Scientist: The target is proteasome assembly chaperone 3 from the PX clade: MEQAVRQGALELHGITTEIVVQSFSDRTMVNVTQLEKMGTMLLVTSEASGMGGRSFNVKTLLGRRDDPLLLVYARQLAEQMRLDHPLLLAIALKEEGRDSATFAAVVNKVLALGQ

The starting design is a 73-residue minibinder: DEEEEDEEAIEIINKKLQVILEEVEKLVEKIEEKEEEGDEEEEEELEEEEEELHEKLYFYFKMLIAVIRRQQQ

Predicted starting complex, target first:
Amino acid sequence: MEQAVRQGALELHGITTEIVVQSFSDRTMVNVTQLEKMGTMLLVTSEASGMGGRSFNVKTLLGRRDDPLLLVYARQLAEQMRLDHPLLLAIALKEEGRDSATFAAVVNKVLALGQ
Amino acid sequence: DEEEEDEEAIEIINKKLQVILEEVEKLVEKIEEKEEEGDEEEEEELEEEEEELHEKLYFYFKMLIAVIRRQQQ
Repeated sequence: MEQAVRQGALELHGITTEIVVQSFSDRTMVNVTQLEKMGTMLLVTSEASGMGGRSFNVKTLLGRRDDPLLLVYARQLAEQMRLDHPLLLAIALKEEGRDSATFAAVVNKVLALGQ
Repeated sequence: DEEEEDEEAIEIINKKLQVILEEVEKLVEKIEEKEEEGDEEEEEELEEEEEELHEKLYFYFKMLIAVIRRQQQ
């Protein structure tokens, strides 16, 4: 499939997380929502570092700008998805859905959908 | 065929989303410029426009999810 939209969900501790992975021509969009809304939108771009590594620039386009957990999500997904274009992350979490087990499960599910 | 029609709807929604996302990126750059210049009145007006674009994005995102869920039935 040249352009795919993939959708999945997971349920942990009574909280349903819906995940959509969508390829655009110049970026990949990932939506992670535990609420019926889009939440914070983050753009992750990569730049070559001077010694051959990669650095990630995370910019909040919409929503909360000072939520470190969302930055961790954005960085982790960008590193593990190994995209050759920007990642756009739209993420909305419940307060009770911010635990580390949910984080790991969500990251793994996104990676599985992105294949 | 039904699967082909759903794929066309998804493509249309994605194109609309991409246009709105480009507008958001440009608007965020303008807001940062006005913040550096100290033009609080212009900055506030641009932030209101940003919220309107956010609502448009949410609307099309809901449509996209609805189409995908129909395919899974």

Where does it sit?

Colleague: Its two helices lie across the target's strands and neighbouring loops, covering hydrophobic target residues such as V5, F24, M38 and L62, with salt bridges to target E18, R27 and K59. All structures and outcomes here are computed, not measured, and real binding may differ.

Scientist: Suppose the binder carries E49T. Does it become a poorer binder?

Colleague: No, it is predicted to be about as good as before. Neither glutamate nor threonine at this helix 2 position keeps in contact with the target. The starting design stays.

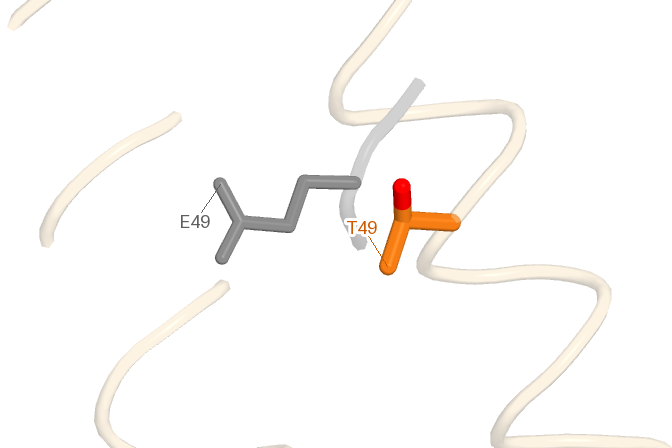
E49T, with no target residue near enough to draw; close-ups show old side chains in gray, new ones in orange and target residues in blue. Only one of the repeated predictions is pictured each time, with dashes for its possible hydrogen bonds; some don't hold up in repeat predictions, and the text doesn't count them.

Scientist: Should F61Y be avoided?

Colleague: Not necessarily; it is predicted to be neutral, and isn't kept. Either ring on helix 2 rests against target N31 and M38, while tyrosine exchanges target M29 for V20, apparently an even trade.

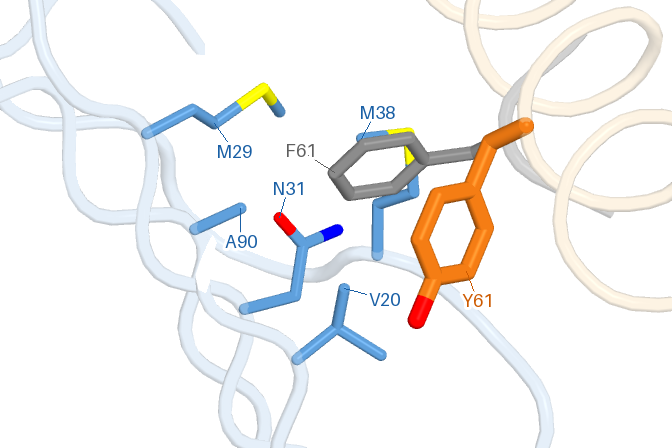
F61Y with target V20, M29, N31 and M38.

Scientist: Rank N14R/F61L/R69D against the starting design: which binds more strongly?

Colleague: The variant is predicted to be far stronger and becomes the best design so far. On helix 1, R14 keeps asparagine's hydrogen bond to target Q22 and packing on F24, and also reaches target V5 and hydrogen-bonds to the S23 backbone. Binder L61 packs against target V20 and N31, while D69 gives up the salt bridge to target E18. Arginine's length and hydrogen-bond donors may help, but this trial cannot separate the substitutions.

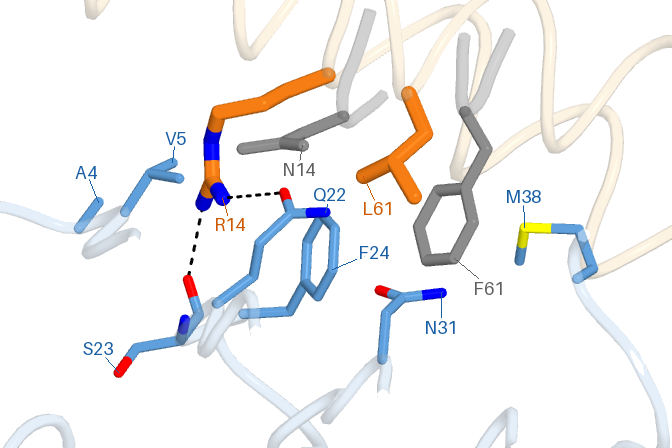
N14R/F61L with target V5, Q22, S23, F24 and N31.

Scientist: Suppose R14M/V24I/E50D is added. Does binding suffer?

Colleague: Yes, predicted binding is far poorer, so it is dropped. The binder can't be placed reliably, leaving its new contacts unknown. Methionine cannot make arginine's hydrogen bonds to target Q22 and S23, but binder V24 and E50, both previously against target L62, change too.

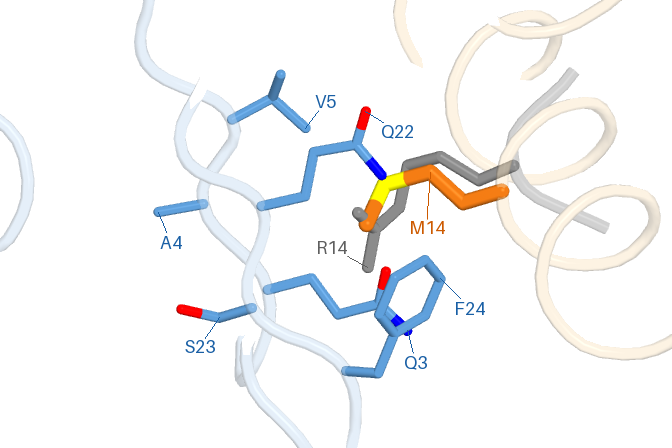
R14M with target V5, Q22, S23 and F24.

Scientist: Should H54E be avoided?

Colleague: No, it boosts predicted binding and is carried forward. On helix 2, histidine hydrogen-bonds to the backbone of target G39; glutamate bonds to that of M38 instead, still packing against target M38 and L62. A carboxylate readily accepts hydrogen bonds from backbone amides, which may suit this loop.

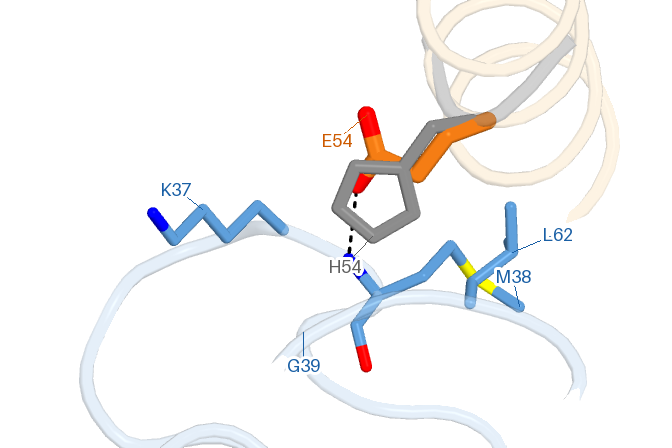
H54E with target K37, M38, G39 and L62.

Scientist: Which binds more strongly, R14Y/E25R/E32L or the best design so far?

Colleague: The best design so far, by a large predicted margin, so it stays. The variant has no dependable placement. Besides replacing R14, it removes the helix 1 acids that pair with target R27 and K59, and binder R25 could repel target R27.

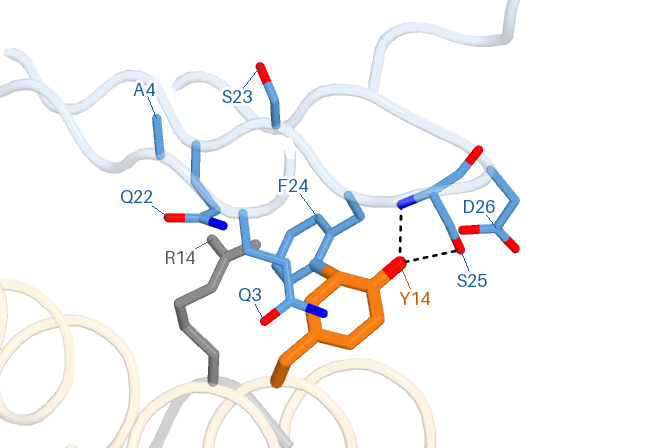
R14Y with target Q22, S23, F24 and D26.

Scientist: Suppose E50F is present. Is the binder poorer?

Colleague: Yes, it is modelled as poorer, so E50 stays. The ring extends from helix 2 to target L61 as well as L62, but binder V24 loses its contact with L62. The added bulk may simply displace existing packing.

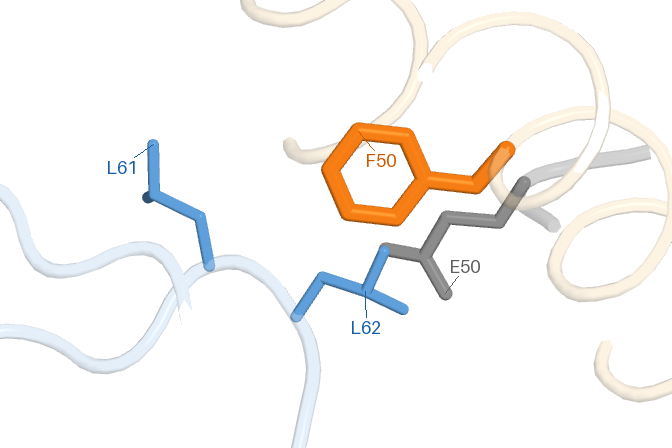
E50F with target L61 and L62.

Scientist: Should R14I/E50M/I65H be avoided?

Colleague: Yes, predicted binding drops sharply, and it is discarded. With no trustworthy arrangement of the complex, the cause is uncertain. Isoleucine lacks R14's hydrogen-bonding group, methionine alters a contact with target L62, and histidine brings polarity where binder I65 meets target Q7 and V20.

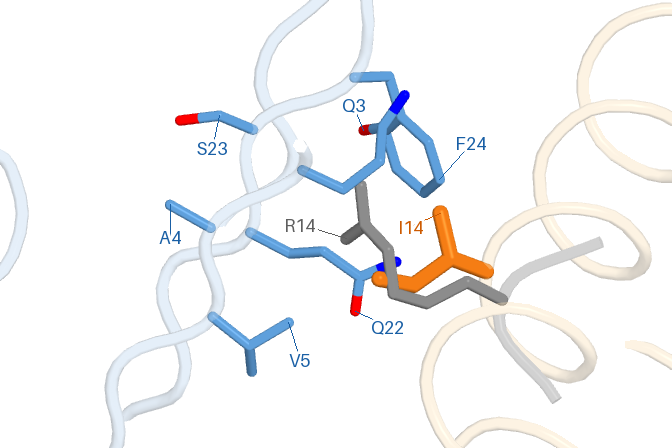
R14I with target V5, Q22, S23 and F24.

Scientist: How does Q18W/Y58Q/I65Y rank against the best design so far?

Colleague: They look equivalent in the predictions, so nothing is adopted. Binder W18 keeps the contact with target F24 and hydrogen-bonds to D26, while binder Q58 and Y65 bond to the target's M38 backbone and N31, respectively. However, binder E54 loses its backbone bond, and binder L61 leaves target V20 and N31. Gains and losses may cancel.

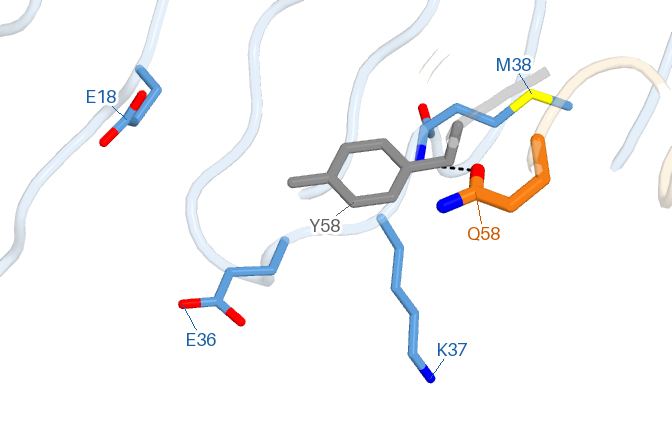
Y58Q with target E36, K37 and M38.

Scientist: Suppose the binder has L61Q/L64V/I68N. Does it bind less well?

Colleague: Yes, it is expected to, and the set isn't kept. On helix 2, Q61 hydrogen-bonds to target Q22 and N31 but leaves V20. Binder N68 bonds to target Q7, and the shorter V64 no longer reaches target Q22. Polar groups pay to shed water, and the new bonds may not repay that cost and the lost packing.

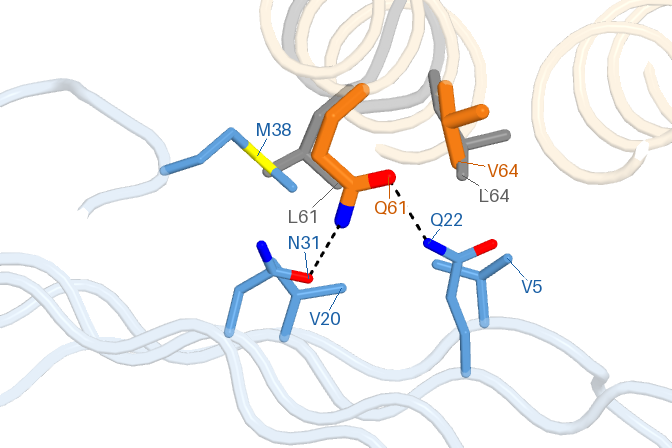
L61Q/L64V with target V5, V20, Q22, N31 and M38.

Scientist: Should R14L/L17V/L61F be avoided?

Colleague: Yes, computed binding falls steeply, so it is set aside. No reliable pose emerges to explain why. Leucine cannot supply R14's hydrogen bonds, though shortening binder L17, which only grazes target Q22, or restoring the ring near target V20 could also matter.

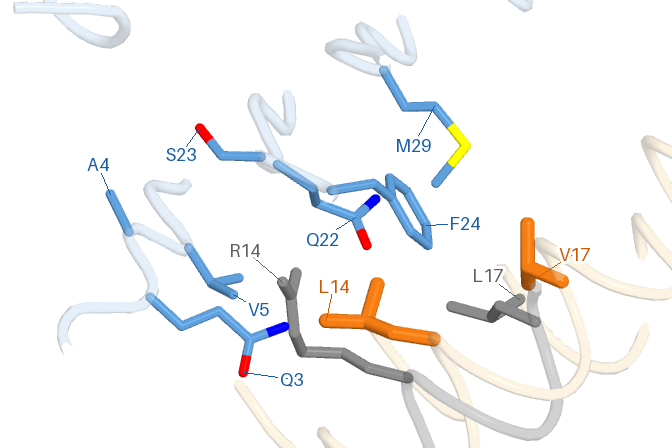
R14L/L17V with target V5, Q22, S23, F24 and M29.

Scientist: Rank L57R against the best design so far.

Colleague: The best design so far is predicted to bind more strongly, so L57 stays. Both side chains reach from helix 2 to target M38 and M41, but arginine brings a charge to those nonpolar methionines without gaining a salt bridge, a likely penalty. Binder E54 also slips off target L62, though it gains a bond to the G39 backbone.

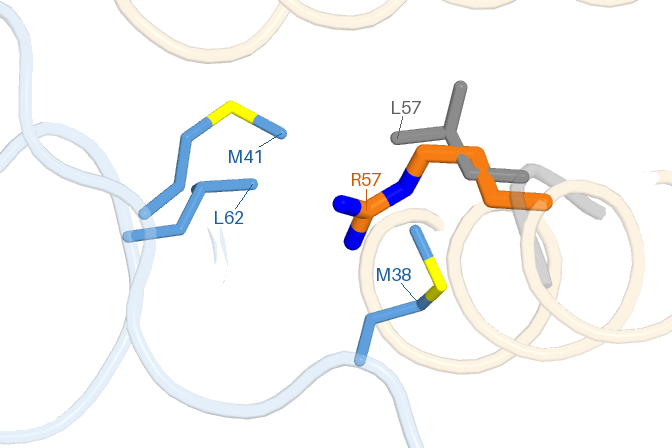
L57R with target M38, M41 and L62.

Scientist: Suppose R14V/V28W/Y58M is introduced. Is that a poorer binder?

Colleague: Yes, far poorer in the prediction, and it isn't retained. Its position on the target is unresolved. Valine lacks arginine's reach and donors, tryptophan might crowd target L61, and methionine removes the ring lying along target E36, K37 and M38. Any of these could contribute.

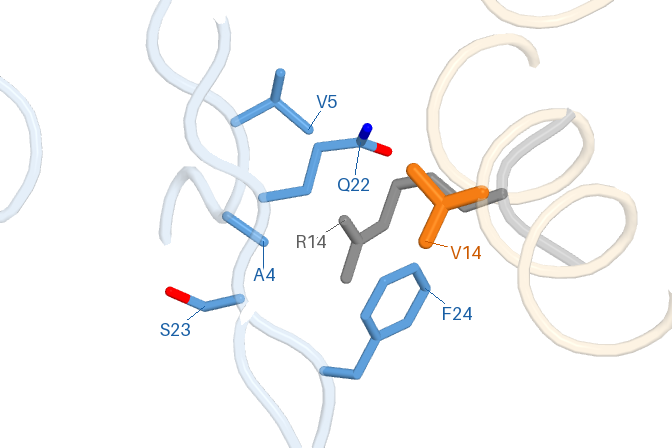
R14V with target V5, Q22, S23 and F24.

Scientist: Should L17M/Y58R/L61F be avoided?

Colleague: Yes, modelled binding drops, so it is left out. Binder M17 only brushes target Q22 and M29, and F61 adds contact with target M38. Binder R58 keeps M38 but loses target E36 and K37, so thinner coverage of that loop is one possible cause.

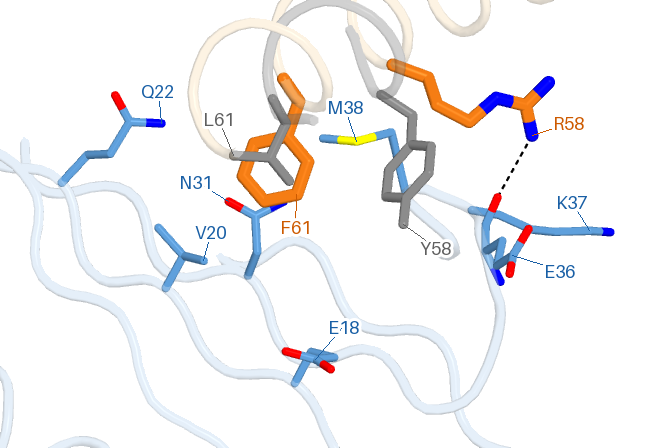
Y58R/L61F with target V20, N31, E36, K37 and M38.

Scientist: Which is stronger, Q18M/Y58L/L64A or the best design so far?

Colleague: The best design so far has stronger predicted binding and stays. Binder M18 still meets target F24, but L58 loses target E36, and A64 falls short of target V5 and Q22. Binder E54's backbone bond also disappears. The smaller side chains probably fit more loosely.

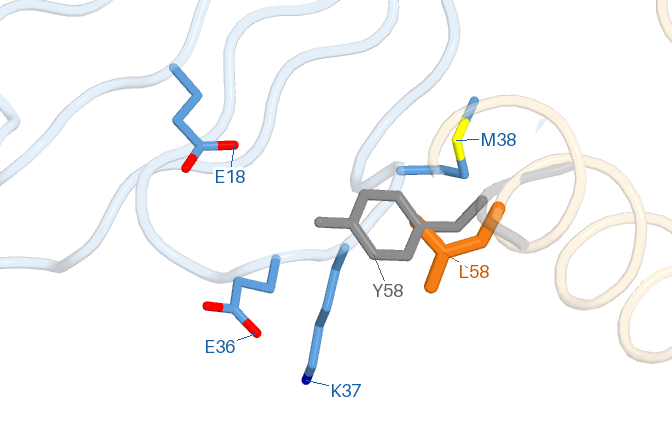
Y58L with target E36, K37 and M38.

Scientist: Suppose L21V/E32D/E45K is present. Does the binder become poorer?

Colleague: No, it is predicted to be better, and these substitutions are kept. On helix 1, V21 holds target L88 but releases M29, and D32 preserves the salt bridge to target K59. Position 45 on helix 2 has no lasting contact before or after, while binder L61 gains target M38. These contacts don't clearly explain the gain.

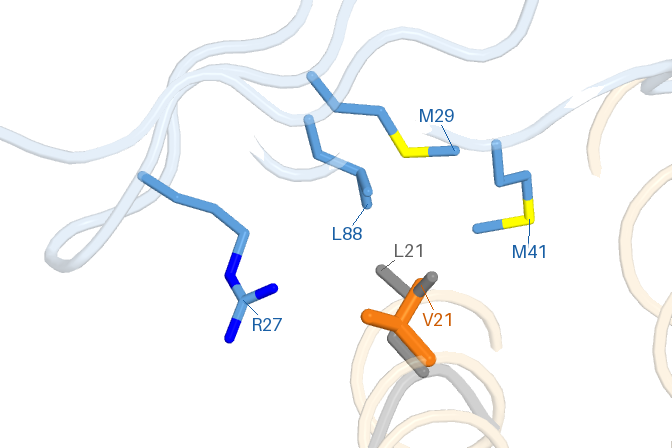
L21V with target R27, M29, M41 and L88.

Scientist: Which design is best overall?

Colleague: The one carrying N14R/L21V/E32D/E45K/H54E/F61L/R69D, which has a confidently modelled interface and is predicted to bind far better than the start: DEEEEDEEAIEIIRKKLQVIVEEVEKLVEKIDEKEEEGDEEEEEKLEEEEEELEEKLYFYLKMLIAVIDRQQQ

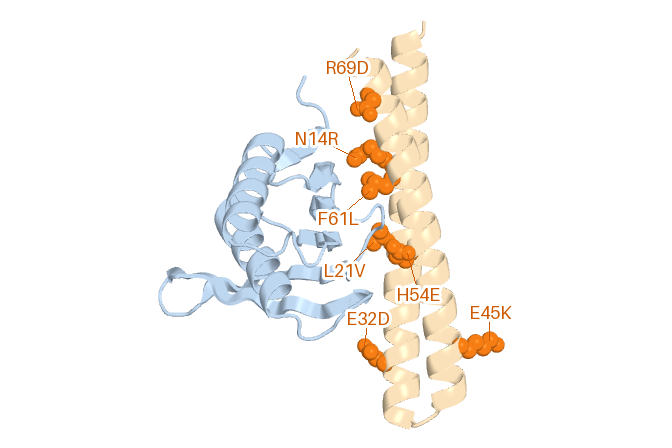
The final complex, with the target pale blue, the binder pale orange and side chains that differ from the start as orange spheres.

Scientist: So what does this target want from a binder?

Colleague: On helix 1, the predictions favor arginine at 14, lying against target V5 and F24 and hydrogen-bonding to Q22 and the S23 backbone. Every trial replacing it fares far worse, though none changes it alone. Binder V21 and V28 cover target L88 and L61, and acids at 25 and 32 pair with target R27 and K59.

On helix 2, they favor glutamate at 54 for the target's M38 backbone and leucine over arginine at 57 for its methionines, each supported by a single substitution. Binder Y58 covers the target's E36 to M38 loop, and nonpolar side chains at 61, 64, 65 and 68 cover the strands around target V5 and V20.

They argue against phenylalanine at binder position 50 and positive charge at 57. Less certainly, since those substitutions come in groups, they disfavor losing R14, shrinking L64, or trading the packing at 61 and 68 for hydrogen bonds.